# Designing a minibinder against RimM

The target is ribosome maturation factor RimM.

Target sequence: MNNKTDRFVVGQIVNTHGLRGDVKIKAFTSSPEDFEAFETLLVQGEGEKKFKIENVRYVKGLVLVKFEGIDDINAAERYKNRELYRLRADYGTLEEGEHFIVDLIGLDVIDEHQGHVGTIKDVSTNGAQNLYVVAREGKPDFYIPVVKAFVKKVSIEEGRVLVSLIEGMIE

Starting binder sequence: RRYFIEHILLYFRKDDNGNDKANLIIVAKDEDGKVVIQGAVISEPDNPAKIQEYFDELLAFFQ

Folding the sequences together gives this model.
Amino acid sequence: MNNKTDRFVVGQIVNTHGLRGDVKIKAFTSSPEDFEAFETLLVQGEGEKKFKIENVRYVKGLVLVKFEGIDDINAAERYKNRELYRLRADYGTLEEGEHFIVDLIGLDVIDEHQGHVGTIKDVSTNGAQNLYVVAREGKPDFYIPVVKAFVKKVSIEEGRVLVSLIEGMIE
Amino acid sequence: RRYFIEHILLYFRKDDNGNDKANLIIVAKDEDGKVVIQGAVISEPDNPAKIQEYFDELLAFFQ
């Protein structure tokens, strides 16, 4: 069982804050403000218990969270250094064409004309667009911009990505 | 014919011999919604004047 694919680490409690149970969280999300959309979090070592968020604030690059039922500093101290998770299911339905990067790594890349051209090694960005980084045996990696003109179908279940490449994308 | 440019894609890579290259690609749709793509492989990727020259050539196809 691969528990890592079912849970995403979104932050870590680094300290308590104040006397009324708030905790300081180092966010691992792309934006700390993502915490405002979370209704509950899982806490490392607490199994499947969902900790309900009452309030989210920000200080000096950290996220301050008040959890329901954690109402003083002594209670909050219990959770220092714990990682915080969200379940994959809690993200709801991804928009059409959206995928978690972890699910894409290792997929076979199949071009409509050339057949198998490599495997996805990573997803990178040029600031404006995501690029699939495609590894080939004995040759430099090549790149496929993640746009509908080139990426036709992603099938995690089948282990492949169907693409339509143009001349010059592989040399 | 009129085109609606959807993407202008510039990224850097190495060719099979390890030489630095850039790919410059314009993805557009025509009036009927058909995808039309123009692209270039740029052999002097660290030369902005060459990148601009290729961009102007690709863009001219759509104008």
């Amino acid at each position: 069982m691969n528990n890592k694919t079912d849970r995403f680490v979104v932050g870590q409690i680094v300290n308590t804050h104040g006397l009324r149970g708030d905790v300081k969280i180092k966010a691992f999300t792309s934006s700390p403000e993502d915490f405002e959309a979370f209704e509950t979090l899982l806490v490392q070592g607490e199994g499947e218990k969902k900790f309900k968020i009452e309030n989210v604030r920000y200080v000096k690059g950290l996220v301050l969270v008040k959890f329901e039922g954690i109402d003083d500093i002594n209670a909050a101290e219990r959770y220092k250094n714990r990682e915080l998770y969200r379940l994959r299911a809690d993200y709801g339905t991804l928009e059409e064409g959206e995928h978690f990067i972890v699910d894409l790594i290792g997929l076979d890349v199949i071009d409509e004309h050339q057949g198998h051209v490599g495997t996805i090694k990573d997803v990178s960005t040029n600031g404006a667009q995501n690029l699939y980084v495609v590894a080939r045996e004995g040759k430099p990696d090549f790149y496929i911009p993640v746009v509908k003109a080139f990426v036709k179908k992603v099938s995690i279940e089948e282990g492949r990505v169907l693409v339509s490449l143009i001349e010059g994308m592989i040399e | 014919r009129r085109y609606f440019i959807e993407h202008i894609l510039l990224y850097f890579r190495k060719d099979d011999n390890g030489n630095d290259k850039a790919n410059l690609i314009i993805v557009a749709k025509d009036e009927d919604g058909k995808v039309v793509i123009q692209g270039a492989v740029i052999s002097e990727p660290d030369n902005p004047a060459k990148i601009q020259e290729y961009f102007d050539e690709l863009l001219a196809f759509f104008q």

All structures and binding effects here are model predictions, not experimental findings.

## Arg13→Lys

Would Arg13→Lys, in the binder's first strand, tighten or loosen the predicted grip? Loosen it. Arginine rests against target Tyr143 and hydrogen-bonds to the backbone of target Gly168, whereas the lysine candidate cannot be placed reliably on RimM. Lysine keeps the charge, so arginine's reach and flat guanidinium group probably matter. The starting design remains the parent sequence.

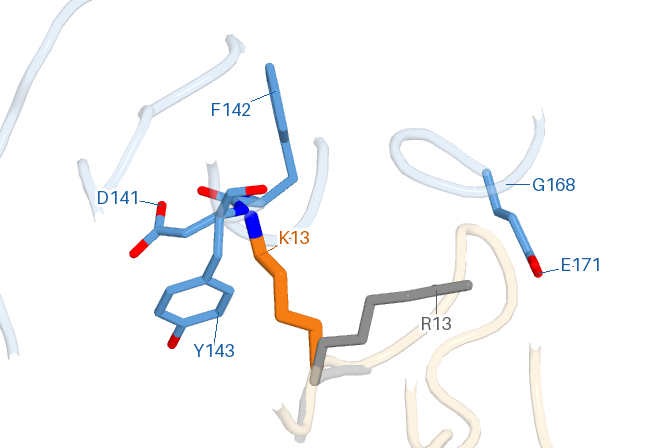
Arg13→Lys laid onto the earlier pose, with the old side chain gray, the new one orange, and target residues including Tyr143 and Gly168 blue. Here and below, any dashes link polar atoms that lie close in one sampled model; the text counts only contacts that most of the models share.

## Leu9→Phe

Is Leu9→Phe, on the same strand, an improvement or a regression in modelled binding? An improvement. Leucine lies against target Gln129 and Pro145. Phenylalanine keeps both and also reaches target Val147, although binder Tyr11 loses its contact with Pro145. The larger ring seems to cover this mostly nonpolar patch better, and the candidate becomes the parent sequence.

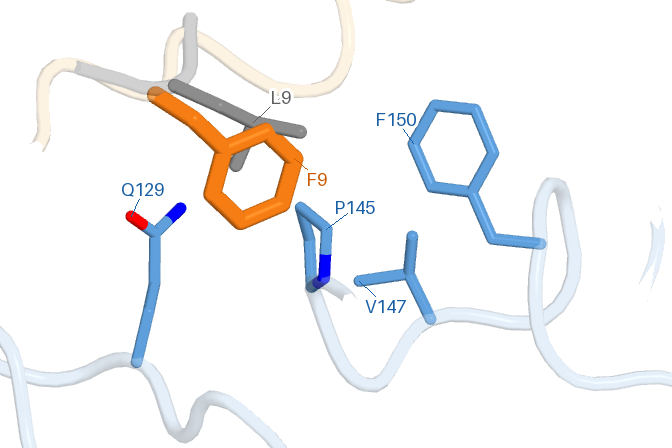
Leu9→Phe beside target Gln129, Pro145, Val147 and Phe150.

## Arg13→Phe/Val27→Ala

Briefly, what does Arg13→Phe/Val27→Ala do to predicted binding? It impairs it greatly, leaving no dependable bound structure. Binder Arg13 meets target Tyr143, Gly168 and Glu171 in the parent sequence, while Val27, on the second strand, touches target Phe150. Phenylalanine's ring cannot supply arginine's hydrogen bond, and alanine offers less nonpolar surface than valine. Either loss could be responsible, and neither mutation is kept.

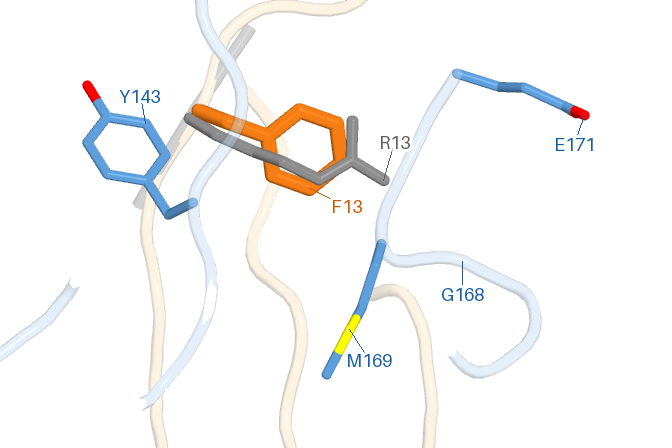
Arg13→Phe laid onto the earlier pose, near target Tyr143, Gly168 and Glu171.

## Ile8→Leu/Leu10→Glu/Tyr11→His

May I ask whether Ile8→Leu/Leu10→Glu/Tyr11→His reduces the binder's hold? Yes, the computed hold is much reduced, and the binder's placement becomes uncertain. Of these first-strand residues, Ile8 only grazes target Gln129 and Leu10 has no lasting contact, but Tyr11 sits against target Leu131 and Tyr143. A smaller, more polar histidine may suit that surface poorly, though the three effects cannot be separated. The parent sequence stands.

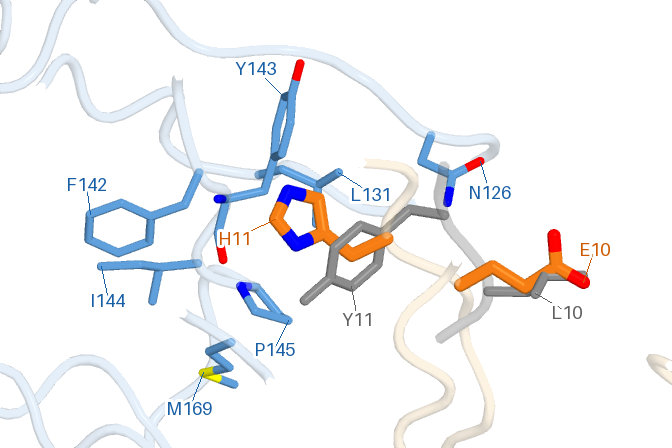
Leu10→Glu/Tyr11→His laid onto the earlier pose, near target Asn126, Leu131 and Tyr143.

## Phe9→Tyr

Would Phe9→Tyr tighten or loosen the expected grip? Loosen it, by a lot. The binder's phenylalanine fits against target Gln129, Pro145 and Val147, yet with a single added hydroxyl no convincing complex emerges. That group may lack room, or may be shielded from water without finding a hydrogen-bond partner. Phe9 stays.

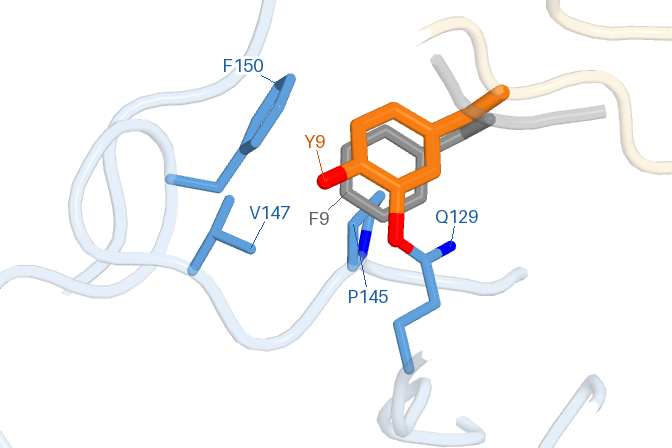
Phe9→Tyr beside target Gln129, Pro145, Val147 and Phe150.

## Phe9→Tyr/Phe12→Val/Lys14→Arg

Is Phe9→Tyr/Phe12→Val/Lys14→Arg an improvement or a regression? A large predicted regression, with no reliable binding arrangement. In the parent sequence, first-strand Phe12 brushes target Tyr143 and Lys14 leans on target Pro140. Tyrosine at binder position 9 is damaging enough alone to account for the result, so we learn only that its companions do not rescue it. All three are dropped.

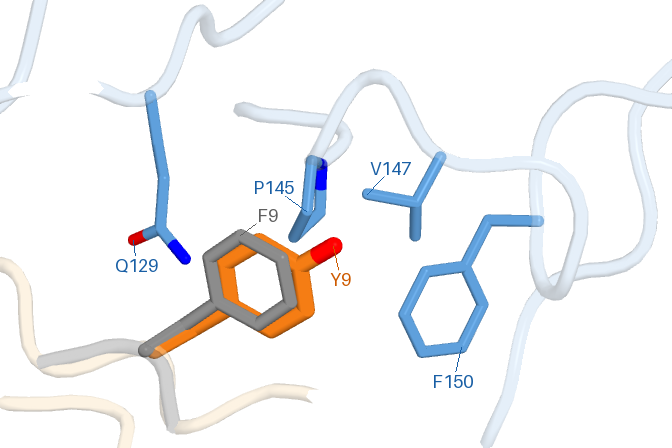
Phe9→Tyr laid onto the earlier pose, near target Gln129, Pro145 and Val147.

## Gln38→Lys/Asp46→Lys

In short, how does Gln38→Lys/Asp46→Lys affect modelled binding? It improves it. Binder position 38 is on the third strand and 46 is in a loop, and neither touches RimM consistently before or after, so contacts do not explain the gain. The pair makes the binder's charge more positive, which might suit a target rich in acidic residues. Both lysines join the parent sequence.

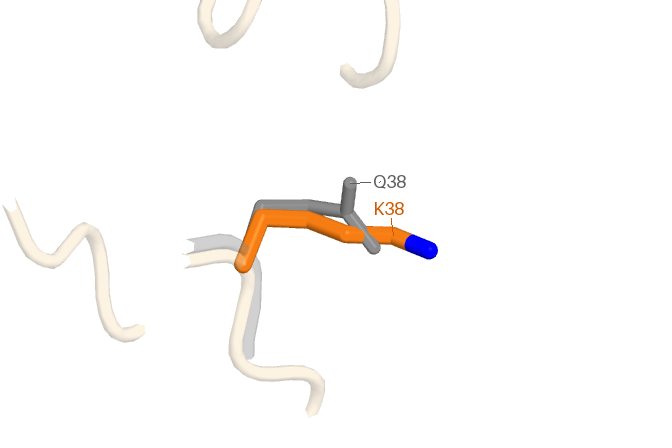
Gln38→Lys, with no target residue near enough to be drawn.

## Asn23→Phe

If I may ask, does Asn23→Phe weaken the hold on RimM? Yes, the predicted hold is far weaker. This asparagine, on the binder's second strand, hydrogen-bonds to the backbone of target Gly168, and with phenylalanine no trustworthy complex is found. A bulky ring cannot replace the amide's bond and may crowd the target loop. Asn23 is retained.

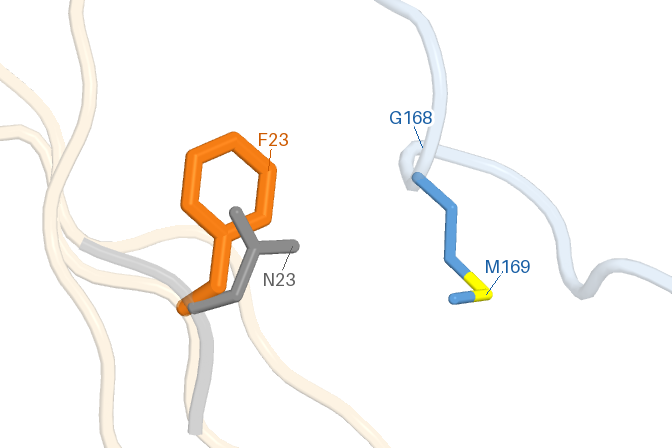
Asn23→Phe beside target Gly168 and Met169.

## Phe9→Gln/Ile37→Val

Does Phe9→Gln/Ile37→Val tighten or loosen the computed grip? It loosens it sharply, leaving the bound position unresolved. Glutamine puts a polar amide where the binder's ring meets target Gln129, Pro145 and Val147. Valine shortens the third-strand side chain that rests on target Phe150 and Ile166. Both plausibly sacrifice hydrophobic contact, but their shares are unknown. Neither is carried forward.

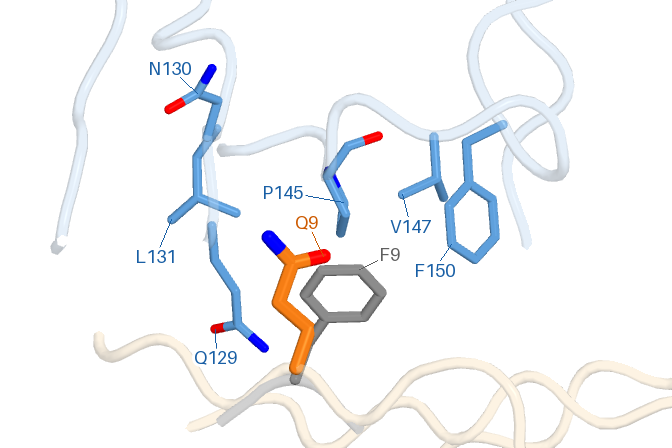
Phe9→Gln laid onto the earlier pose, near target Gln129, Pro145 and Val147.

## Val35→Asp

For predicted binding, is Val35→Asp a step forward or back? A step forward. This position on the binder's third strand only skims target Ala149 with either residue, and binder Val27 loses a contact with that alanine, so the contacts offer no explanation. Perhaps a charged group is more comfortable than valine at the watery rim of the interface. Asp35 enters the parent sequence.

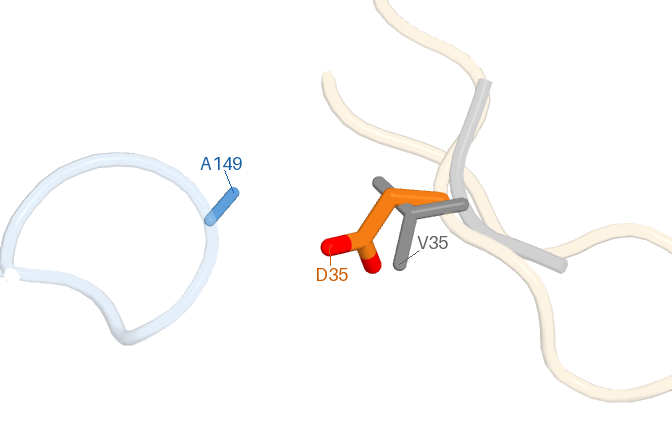
Val35→Asp beside target Ala149.

## Lys14→Val/Gly39→Ser/Phe55→Leu

Briefly, what of Lys14→Val/Gly39→Ser/Phe55→Leu? Binding is predicted to improve. On the binder, Val14 keeps lysine's contact with target Pro140. Third-strand Ser39 grazes target Ile166, as glycine does, and also Glu167, while position 55, in the helix, has no persistent target contact either way. Valine and serine generally suit strands better than the residues they replace, so a steadier sheet is possible, but no single mutation can be credited. This candidate becomes the parent sequence.

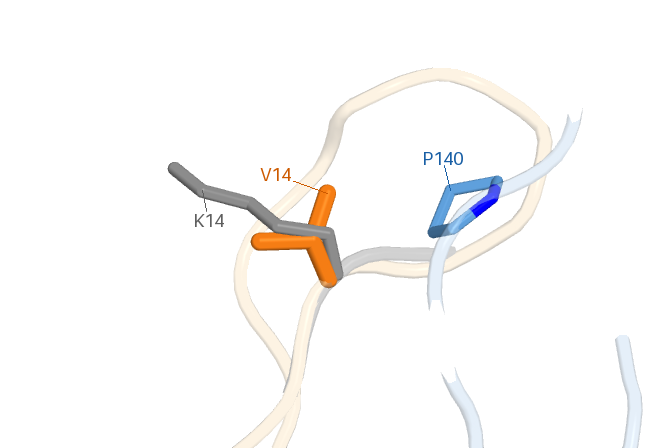
Lys14→Val beside target Pro140.

## Phe9→Leu

Would Phe9→Leu now tighten or loosen the modelled grip? Loosen it. Leucine still meets target Gln129 and Pro145 but falls short of Val147. Binder Ile8 also loses a backbone hydrogen bond to target Gln129, and binder Val14 parts from target Pro140, although binder Val27 regains target Ala149. The ring may therefore help seat the whole first strand, and it is kept.

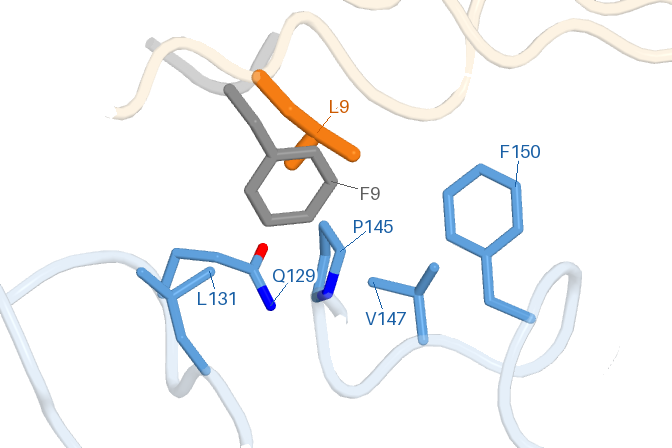
Phe9→Leu near target Gln129, Pro145 and Val147.

## Phe12→Met/Asp16→Glu/Ser39→Tyr

Is Phe12→Met/Asp16→Glu/Ser39→Tyr an improvement or a regression? A regression in computed binding. Binder Met12, like phenylalanine, hardly meets target Tyr143, while binder Tyr39 makes fuller contact than serine, lying against target Ile166 and Gly168.

In a binder loop, Asp16 forms a salt bridge with target Arg136 and a backbone-to-backbone hydrogen bond with target Glu171. The longer glutamate keeps that bridge and adds one to target Lys139, but it loses the backbone bond and brings its negative charge close to Glu171. That trade may be unfavorable, although the other mutations could contribute. The parent sequence is unchanged.

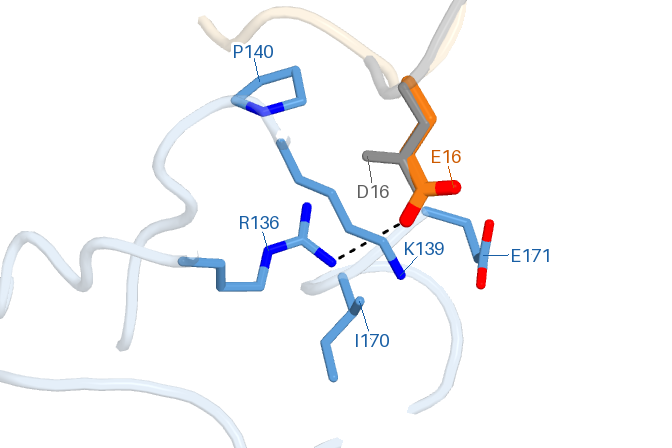
Asp16→Glu near target Arg136, Lys139 and Glu171.

## Arg13→Tyr

Might I ask whether Arg13→Tyr lessens the binder's hold? Yes, the expected hold drops steeply, and no clear binding mode remains. Tyrosine has both a flat face and a hydrogen-bond donor, but apparently lacks the charge or geometry that serves arginine beside target Tyr143 and Gly168. Arg13 stays.

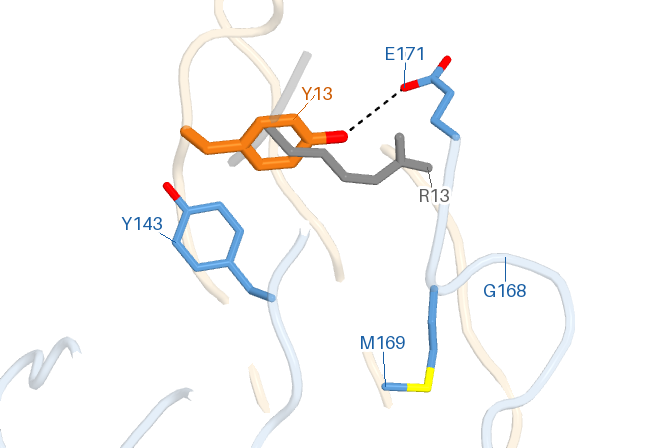
Arg13→Tyr laid onto the earlier pose, near target Tyr143, Gly168 and Glu171.

## Phe9→Leu/Asp35→Val

In brief, what does Phe9→Leu/Asp35→Val do to predicted binding? It impairs it severely. As with Phe9→Leu alone, binder position 9 loses target Val147, and the first strand gives up its backbone bond to target Gln129 and its contact with Pro140. Binder Val35 also lacks aspartate's faint touch on target Ala149. The setback is larger than with leucine alone, which supports a benefit from Asp35, though so slight a contact hardly explains it. Neither mutation is adopted.

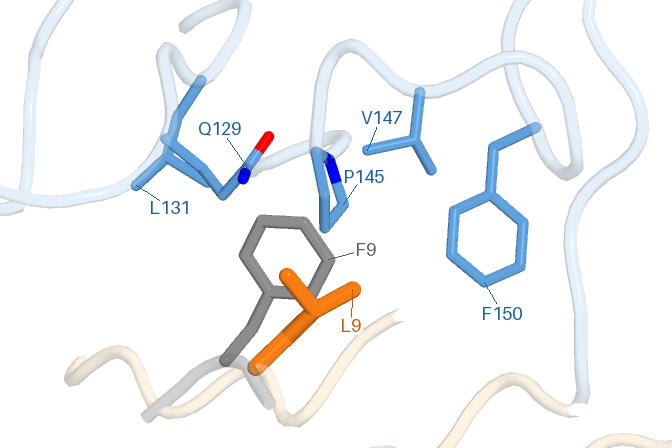
Phe9→Leu in this candidate, near target Gln129, Pro145 and Val147.

## Phe9→Leu/Asp16→Glu

Would you say that Phe9→Leu/Asp16→Glu reduces the hold? Yes, the modelled hold is greatly reduced. The losses seen with Leu9 recur. Binder Glu16 now rests on target Pro140, without aspartate's salt bridge to target Arg136 or backbone bond to Glu171. Binder Leu10 gains a backbone hydrogen bond to target Asn126 and binder Val27 regains target Ala149, but these do not compensate. Since the candidate fares worse than Phe9→Leu alone, glutamate probably carries its own cost, perhaps through the Glu171 bond that both Glu16 candidates lack. The parent sequence stands.

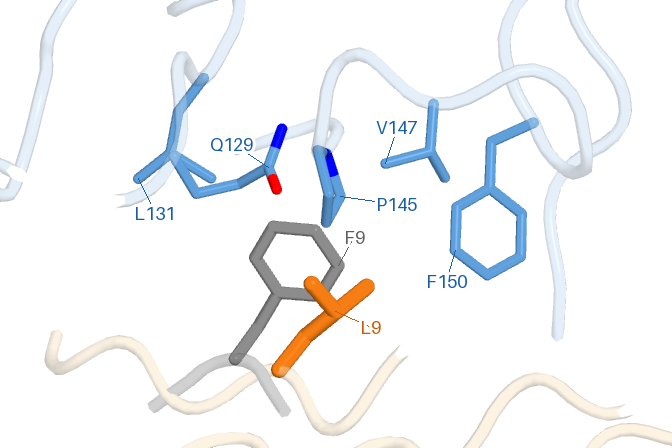
Phe9→Leu in this candidate, among target Gln129, Leu131, Pro145, Val147 and Phe150.

## The resulting design

The best design overall is the candidate produced by Lys14→Val/Gly39→Ser/Phe55→Leu, which also inherits Leu9→Phe, Gln38→Lys/Asp46→Lys and Val35→Asp. It is predicted to bind far better than the starting design, with a confidently modelled interface.

Final binder sequence: RRYFIEHIFLYFRVDDNGNDKANLIIVAKDEDGKDVIKSAVISEPKNPAKIQEYLDELLAFFQ

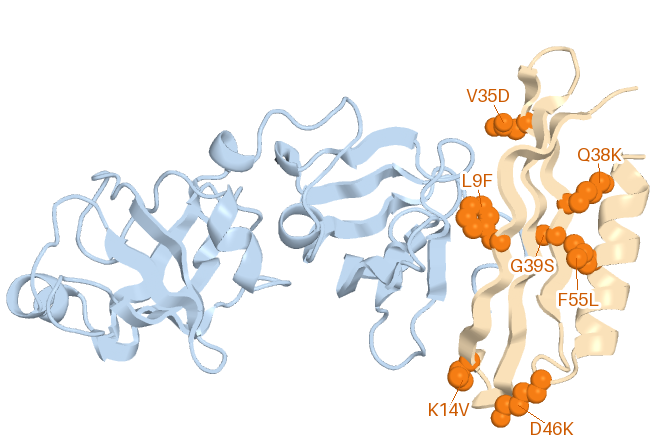
The final complex, with the target pale blue, the binder pale orange, and side chains that differ from the start as orange spheres.

## What does RimM want from a binder?

The predictions favor a sheet with a largely hydrophobic face. On the binder's first strand, Phe9 covers target Gln129, Pro145 and Val147, His7 also meets Val147, and Tyr11 lies against target Leu131 and Tyr143. The backbone of binder Ile8 bonds to Gln129, and binder Val14 touches target Pro140. On the binder's other strands, branched nonpolar Ile25, Val27 and Ile37 together cover target Phe150 and Ile166, while Val41 rests by target Gly168.

They also favor precisely sized polar groups on the binder: arginine at 13 against target Tyr143 and bonded to the Gly168 backbone, asparagine at 23 for that same backbone, and a short aspartate at 16 for target Arg136 and Glu171. Asp35 and the Lys38 and Lys46 pair help for reasons the contacts do not reveal.

They argue against a smaller or more polar side chain at binder position 9, lysine or an aromatic ring at 13, phenylalanine at 23, a return to valine at 35, and probably glutamate at 16. Even substitutions that look conservative can carry a large predicted cost on this surface.